# Nanobody variants against a Streptomyces anti-sigma factor antagonist

The target is an anti-sigma factor antagonist from Streptomyces.

Target sequence: MGSTPRCARGEPVNDLTVVTQQYTDRAFITVRGEMDLHSCPRLARAAAMIPLGGKRLYIDLSGVPFMDSSGLNLLIWLHRRLDAEGGLLSVTGLQSQPERLLHITETHTLLTTAAKSLA

Starting nanobody, numbered sequentially along the chain: EVQLVESGGGLVQPGGSLTLSCAASGSSIIDYDVAWYRQAPGKKRELVAGILTDGNIVYMDSVKGRFTISRDNAKNSVYLQMNSLRAEDTAVYYCTAKRKNSDTGRYERYWGQGTLVTVSS

Folding the sequences together gives this model.
Amino acid sequence: MGSTPRCARGEPVNDLTVVTQQYTDRAFITVRGEMDLHSCPRLARAAAMIPLGGKRLYIDLSGVPFMDSSGLNLLIWLHRRLDAEGGLLSVTGLQSQPERLLHITETHTLLTTAAKSLA
Amino acid sequence: EVQLVESGGGLVQPGGSLTLSCAASGSSIIDYDVAWYRQAPGKKRELVAGILTDGNIVYMDSVKGRFTISRDNAKNSVYLQMNSLRAEDTAVYYCTAKRKNSDTGRYERYWGQGTLVTVSS
């Protein structure tokens, strides 16, 4: 018996590692892998398990080399939900391709603002 | 510095098709991330589609499956093929190009003048 059909890269495609840390007034999600239609449900599920009302949510994308429109749309949706509930979404650690995507779509300021906490 | 001129807008019936064209001059379009935006009367400007310098493409959900963005480097142009047009697609469509200036670290952004698309019976 041979192996299963070989993936060109030899790894499970679209695996997204998502780690959460929760605190009283804020939460952190650290993401590794590519954000696309097939992988984004992991992030969406992790965010749904956090009680987000009134919290600051920080999403660290330093492990994300690629993001498509599915990934972007999820971040925009989370931003709107947190904003509506009195919280805030902040994205940090953008690599080159995700940063360019946010710039060309004019969502960079929206998603990265309030990385600085005001007194 | 790049100049952008849109063309291909017009009046079309619901379900029809149009191809919009964004012709660049003054610089090569290959160096820019490019996007189409649209603005309907009384509404905020919204993203339609983008194509990054590395060939990655983004669509907003409302147009996905109906619109196709493409780039032709030889013609120094970006295109938006619009199929299955709806009344809601009526807007002025703008082309924008963006790149990071390597000397200053700041993003440069350029806009065309726009082309009107009207979808009406």
């Amino acid at each position: 018996m041979g192996s299963t059909p070989r993936c060109a890269r030899g790894e499970p495609v679209n695996d997204l590692t998502v780690v959460t840390q929760q605190y009283t007034d804020r939460a952190f999600i650290t993401v590794r892998g590519e954000m696309d239609l097939h992988s984004c449900p992991r992030l969406a599920r992790a965010a749904a398990m956090i009680p987000l009302g009134g919290k600051r949510l920080y999403i660290d994308l330093s492990g994300v080399p690629f993001m498509d429109s599915s990934g972007l749309n999820l971040l925009i949706w989370l931003h709107r939900r947190l904003d509506a509930e009195g919280g805030l979404l902040s994205v940090t650690g953008l690599q080159s391709q995700p940063e360019r995507l946010l710039h060309i779509t004019e969502t960079h300021t929206l998603l990265t603002t309030a990385a600085k906490s005001l007194a | 510095e790049v100049q952008l001129v849109e063309s291909g807008g017009g009046l079309v019936q619901p379900g029809g098709s149009l191809t919009l064209s964004c012709a660049a001059s003054g610089s090569s379009i290959i160096d820019y991330d490019v996007a189409w935006y649209r603005q309907a009367p009384g509404k905020k400007r919204e993203l339609v589609a983008g194509i990054l310098t590395d060939g990655n493409i983004v669509y907003m959900d409302s147009v996905k499956g109906r619109f196709t963005i493409s780039r032709d480097n030889a013609k120094n142009s970006v295109y938006l093929q619009m199929n299955s047009l709806r009344a809601e697609d009526t807007a002025v469509y703008y082309c924008t190009a963006k790149r990071k200036n390597s000397d200053t670290g700041r993003y440069e952004r350029y806009w065309g003048q726009g082309t009107l698309v009207t979808v009406s019976s």

All structures and binding effects here are computed rather than measured, so experiments could show something different.

1. The first variant makes D33R and V34S in the binder's CDR1. D33 forms a salt bridge with target R100 and rests against target I104, which V34 only grazes. Predicted affinity falls, and the starting design remains the running best. No reliable bound structure emerges. An arginine facing R100 probably turns attraction into repulsion, though V34S may also contribute.

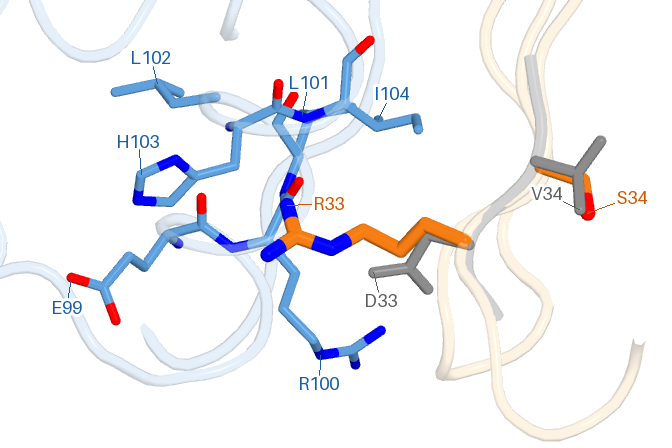
D33R and V34S overlaid on the earlier pose near target R100 and I104, with old side chains gray, new ones orange and target residues blue. Each close-up shows one of several predicted models, with close polar atoms joined by dashes; some don't hold up in repeat predictions, and the text doesn't count them.

2. Y107L and R109K change CDR3, where Y107 lies against target H103 and R109 pairs with target E106. The variant comes out behind in the prediction, with its placement uncertain. Leucine lacks the flat ring, and lysine keeps the charge without arginine's broad hydrogen-bonding group, so either loss could matter.

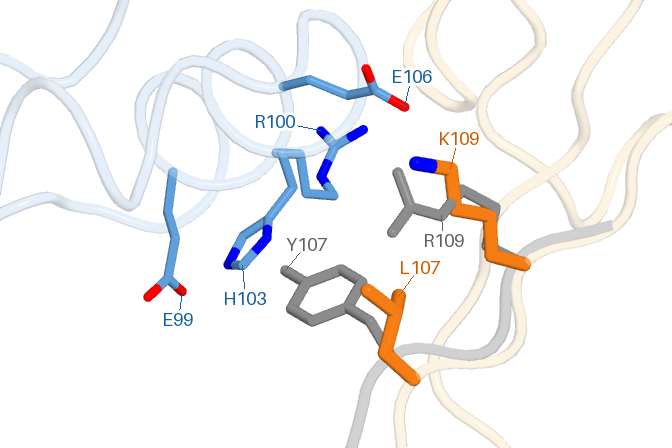
Y107L and R109K on the earlier pose, with target E99, R100, H103 and E106.

3. L52K replaces a CDR2 leucine that contacts L101 on a target helix. The mutation is expected to reduce affinity. Its new contacts cannot be assigned, but burying a charge against a nonpolar side chain is a likely cost.

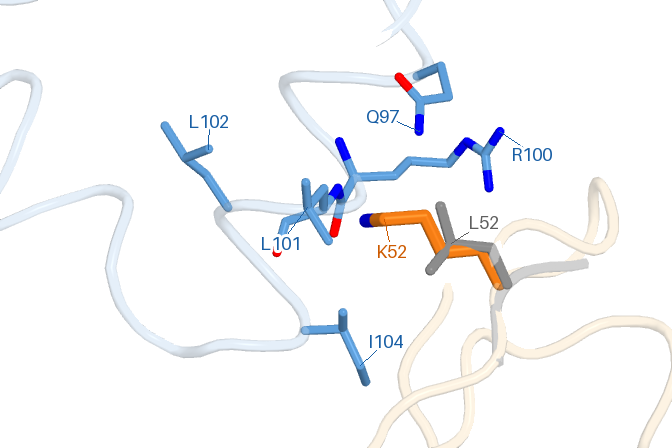
L52K on the earlier pose, near target Q97, L101 and I104.

4. V34M lengthens the CDR1 side chain at the edge of target I104. Predicted affinity is essentially unchanged, so the running best keeps valine. Methionine also makes only glancing contact, which suggests that extra length here adds little to the interface.

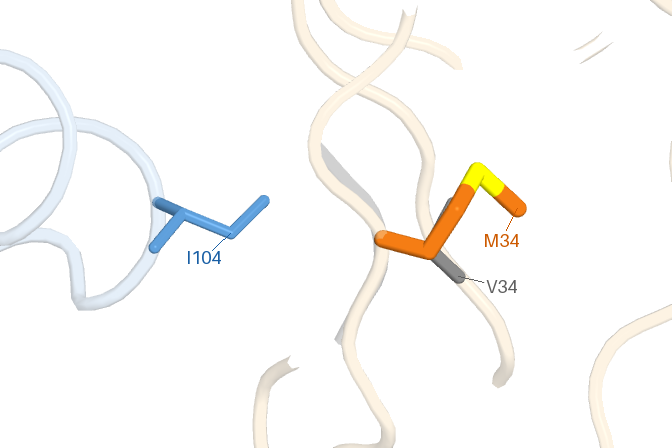
V34M beside target I104.

5. V58P alters a CDR2 valine that sits against target S69 and L101. The predicted effect is negative, and the binder has no dependable position. Proline restricts the backbone and removes an amide hydrogen, which may distort this stretch of CDR2.

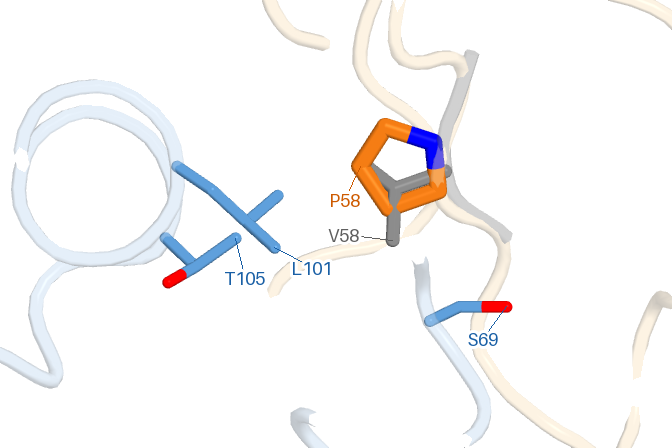
V58P on the earlier pose, with target S69, L101 and T105.

6. Y107K exchanges the binder's ring against target H103 for a flexible, charged chain. Predicted affinity falls, with no trustworthy complex to inspect. Lysine probably covers the histidine less well, and nearby target R100 may repel it.

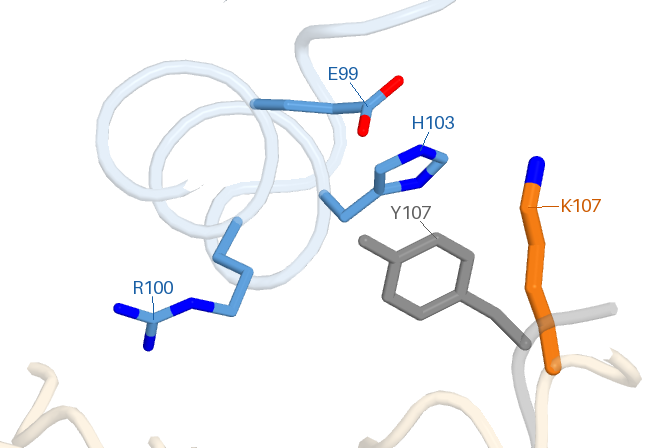
Y107K on the earlier pose, with target E99, R100 and H103.

7. D33N and V34A neutralize the binder's partner for target R100 and shorten the neighbor that brushes target I104. Together they are expected to reduce affinity, and the binding geometry is unresolved. Asparagine is about the size of aspartate but cannot form the salt bridge, a plausible cause that cannot be separated from V34A.

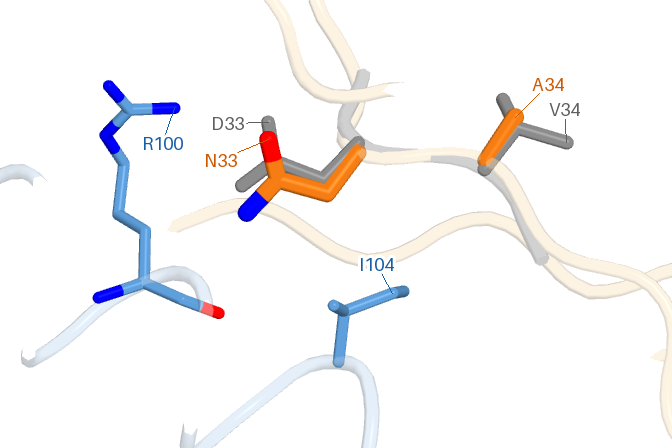
D33N and V34A on the earlier pose, with target R100 and I104.

8. V34L and Y107M change the binder residues that skim target I104 and lean on target H103, respectively. This pair comes out behind in the prediction, leaving the starting design as the running best. No convincing pose results. Methionine is nonpolar, but it may be a poor substitute for a rigid ring.

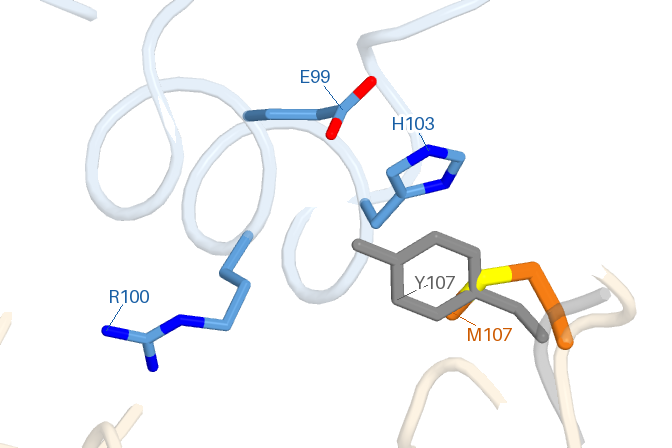
Y107M on the earlier pose, with target E99, R100 and H103.

9. V34L now accompanies Y107F, at the same binder positions beside target I104 and H103. Predicted affinity rises, and both mutations enter the running best. L34 still hardly reaches I104, while F107 lies against target E99 and R100 as well as H103. Only position 107 differs from variant 8, so phenylalanine is favored over methionine, probably because its ring covers more of the helix. The gain over the starting design could come from either mutation or both.

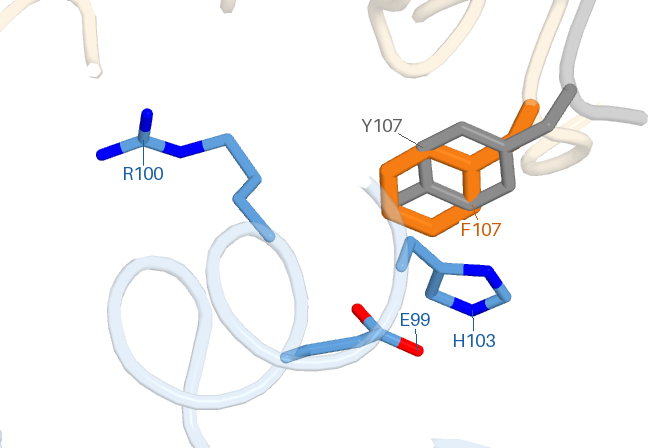
Y107F with target E99, R100 and H103.

10. N56T changes a CDR2 residue facing a target loop. In the running best, N56 touches target F66 and D68 and hydrogen-bonds to the backbone of target M67. The predicted effect is strongly positive, and N56T is carried forward. T56 keeps only the D68 contact, so the contacts do not explain the gain. A compact, branched side chain may suit the local shape of CDR2, but that is conjecture.

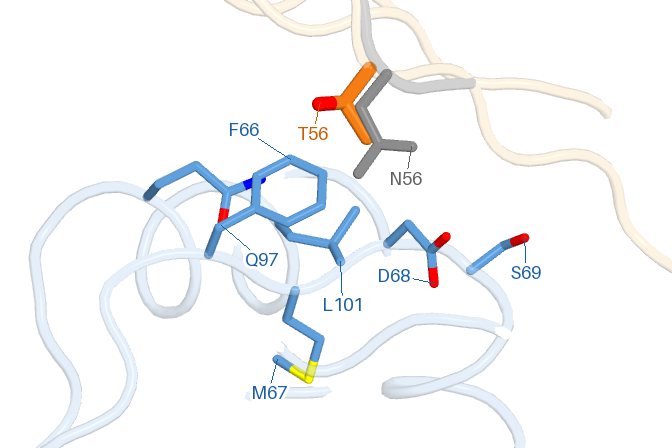
N56T near target F66, M67, D68 and Q97.

11. F107N puts a small polar amide in place of the binder's ring across target E99, R100 and H103. Predicted affinity falls sharply. N107 scarcely reaches H103, binder K98 loses its hydrogen bonds to that histidine, and binder Y37 loses its bond to the backbone of target T105. The ring appears both to supply contact surface and to steady other parts of the interface.

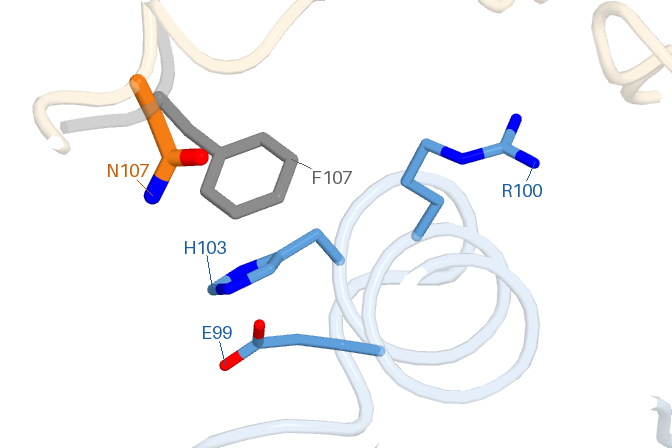
F107N with target E99, R100 and H103.

12. L34V and F107Y restore the starting residues where binder L34 grazes target I104 and F107 spans target E99, R100 and H103. The variant comes out far behind in the prediction, so L34 and F107 stay. Y107 still meets R100 and H103 and now hydrogen-bonds to E99, but binder K98 loses a hydrogen bond to H103, and Y37 loses its bond to the target T105 backbone. Accommodating the hydroxyl may shift the binder, although L34V could share the responsibility.

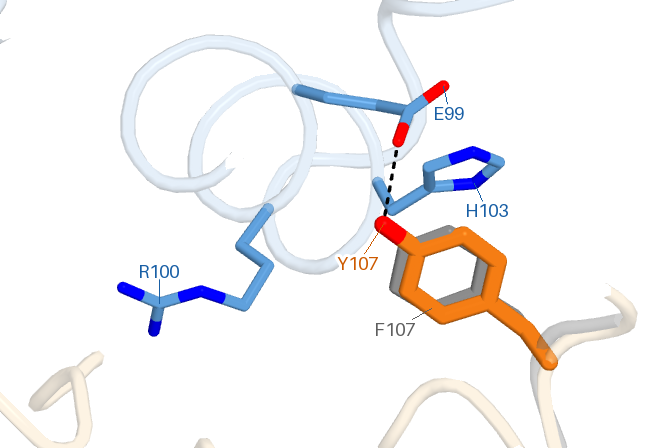
F107Y with target E99, R100 and H103.

13. D54E and V58Q lengthen two CDR2 side chains. D54 has only marginal contact with target F66 and Q97, and V58 now rests on target S69. The pair is expected to enhance affinity and joins the running best. E54 hydrogen-bonds to Q97 and forms a salt bridge with target R100, while Q58 contacts target S69, L72 and T105 and hydrogen-bonds to N73. The added reach probably outweighs the loss of binder Y37's bond to the T105 backbone, though neither mutation is tested alone.

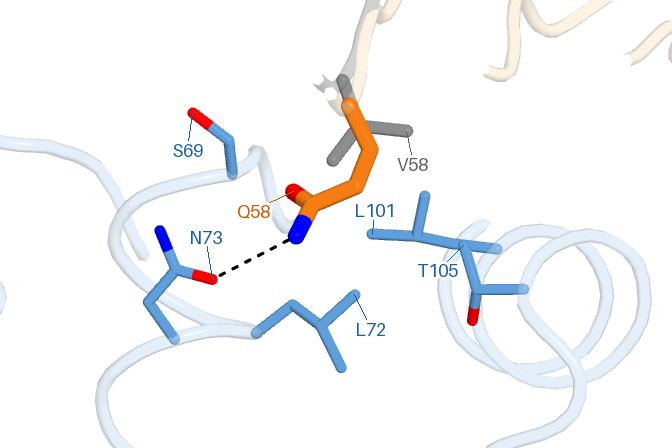
V58Q among target S69, L72, N73, L101 and T105.

14. D33Q places a longer, neutral side chain at the CDR1 position that pairs with target R100 and touches target I104. The predicted effect is strongly negative, and no credible complex is obtained. This mutation isolates position 33 and agrees with variants 1 and 7. A short acid seems to be needed here, even with binder E54 also engaging R100.

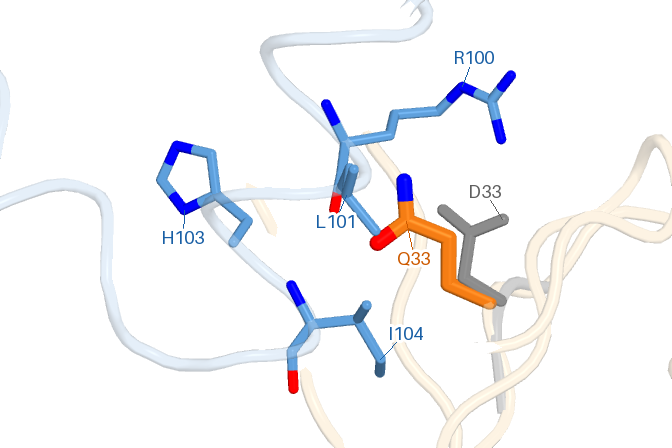
D33Q on the earlier pose, with target R100, L101, H103 and I104.

15. T53I replaces a CDR2 threonine that hydrogen-bonds to target R100. The variant comes out about level in the prediction, and T53 is retained. I53 only brushes R100, and binder L52 loses contact with target I104. The hydrogen bond appears dispensable, perhaps because binder D33 and E54 already hold the arginine.

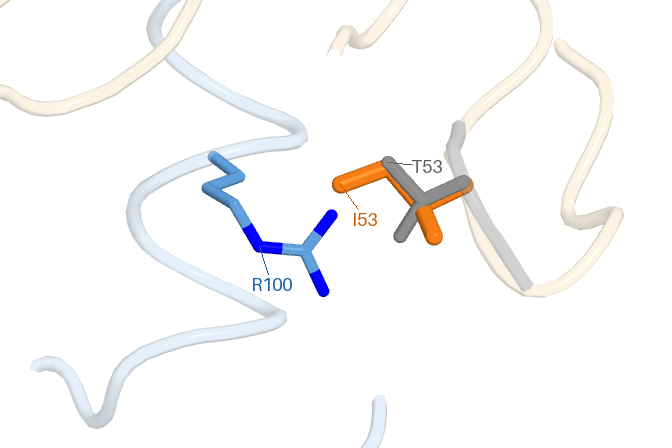
T53I beside target R100.

16. A35R and R109K change CDR1 and CDR3. A35 sits against target I104, while R109 hydrogen-bonds to that residue's backbone and forms a salt bridge with target E106. Predicted affinity falls steeply, and the running best stands. The bound arrangement is uncertain. Arginine may be too bulky for the alanine's space, and lysine may not reproduce R109's bonds. As in variant 2, the effect of R109K alone is unknown.

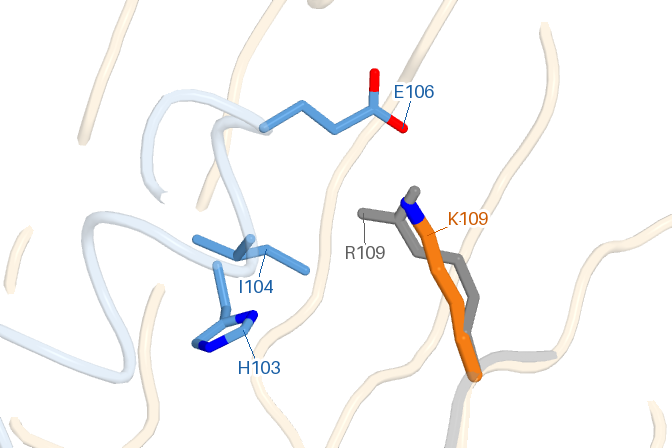
R109K on the earlier pose, with target H103, I104 and E106.

The best design overall is variant 13, which carries V34L, D54E, N56T, V58Q and Y107F. Its predicted affinity is far above that of the starting design, and its interface is modelled with confidence.

Final sequence: EVQLVESGGGLVQPGGSLTLSCAASGSSIIDYDLAWYRQAPGKKRELVAGILTEGTIQYMDSVKGRFTISRDNAKNSVYLQMNSLRAEDTAVYYCTAKRKNSDTGRFERYWGQGTLVTVSS

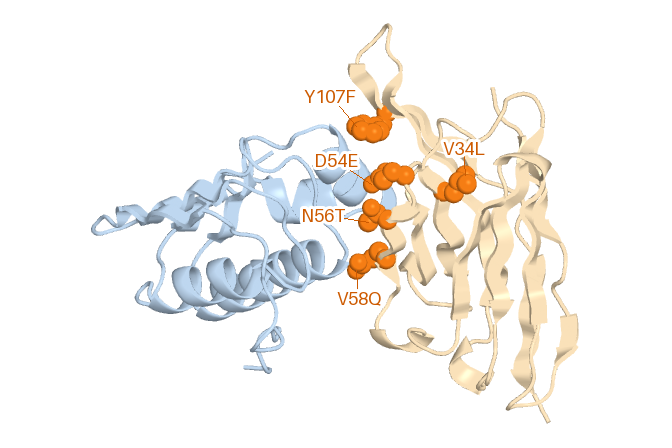
The whole final complex, with the target pale blue, the binder pale orange and side chains that differ from the start as orange spheres.

The predictions favor a binder that covers the target helix around R100 to T105 with nonpolar side chains and matches the surrounding charges. Binder A35, L47 and L52 cover target L101, I104 and T105. Target R100 is met by a short acid at binder position 33, joined by E54. Target E106 pairs with binder R45 and R109, and target E99 with binder K100. Binder Y37, K98 and R109 add hydrogen bonds to the target backbone.

Binder position 107 favors an aromatic ring against target H103, best as phenylalanine alongside L34. In CDR2, threonine is strongly preferred to asparagine at 56, and the longer polar pair E54 and Q58 is favored. Methionine at 34 and isoleucine at 53 are tolerated without predicted gain.

The predictions argue against removing the charge at binder position 33, losing the ring at 107, or placing lysine at 52 or proline at 58. A35R and R109K also warrant caution, though each appears only in combination.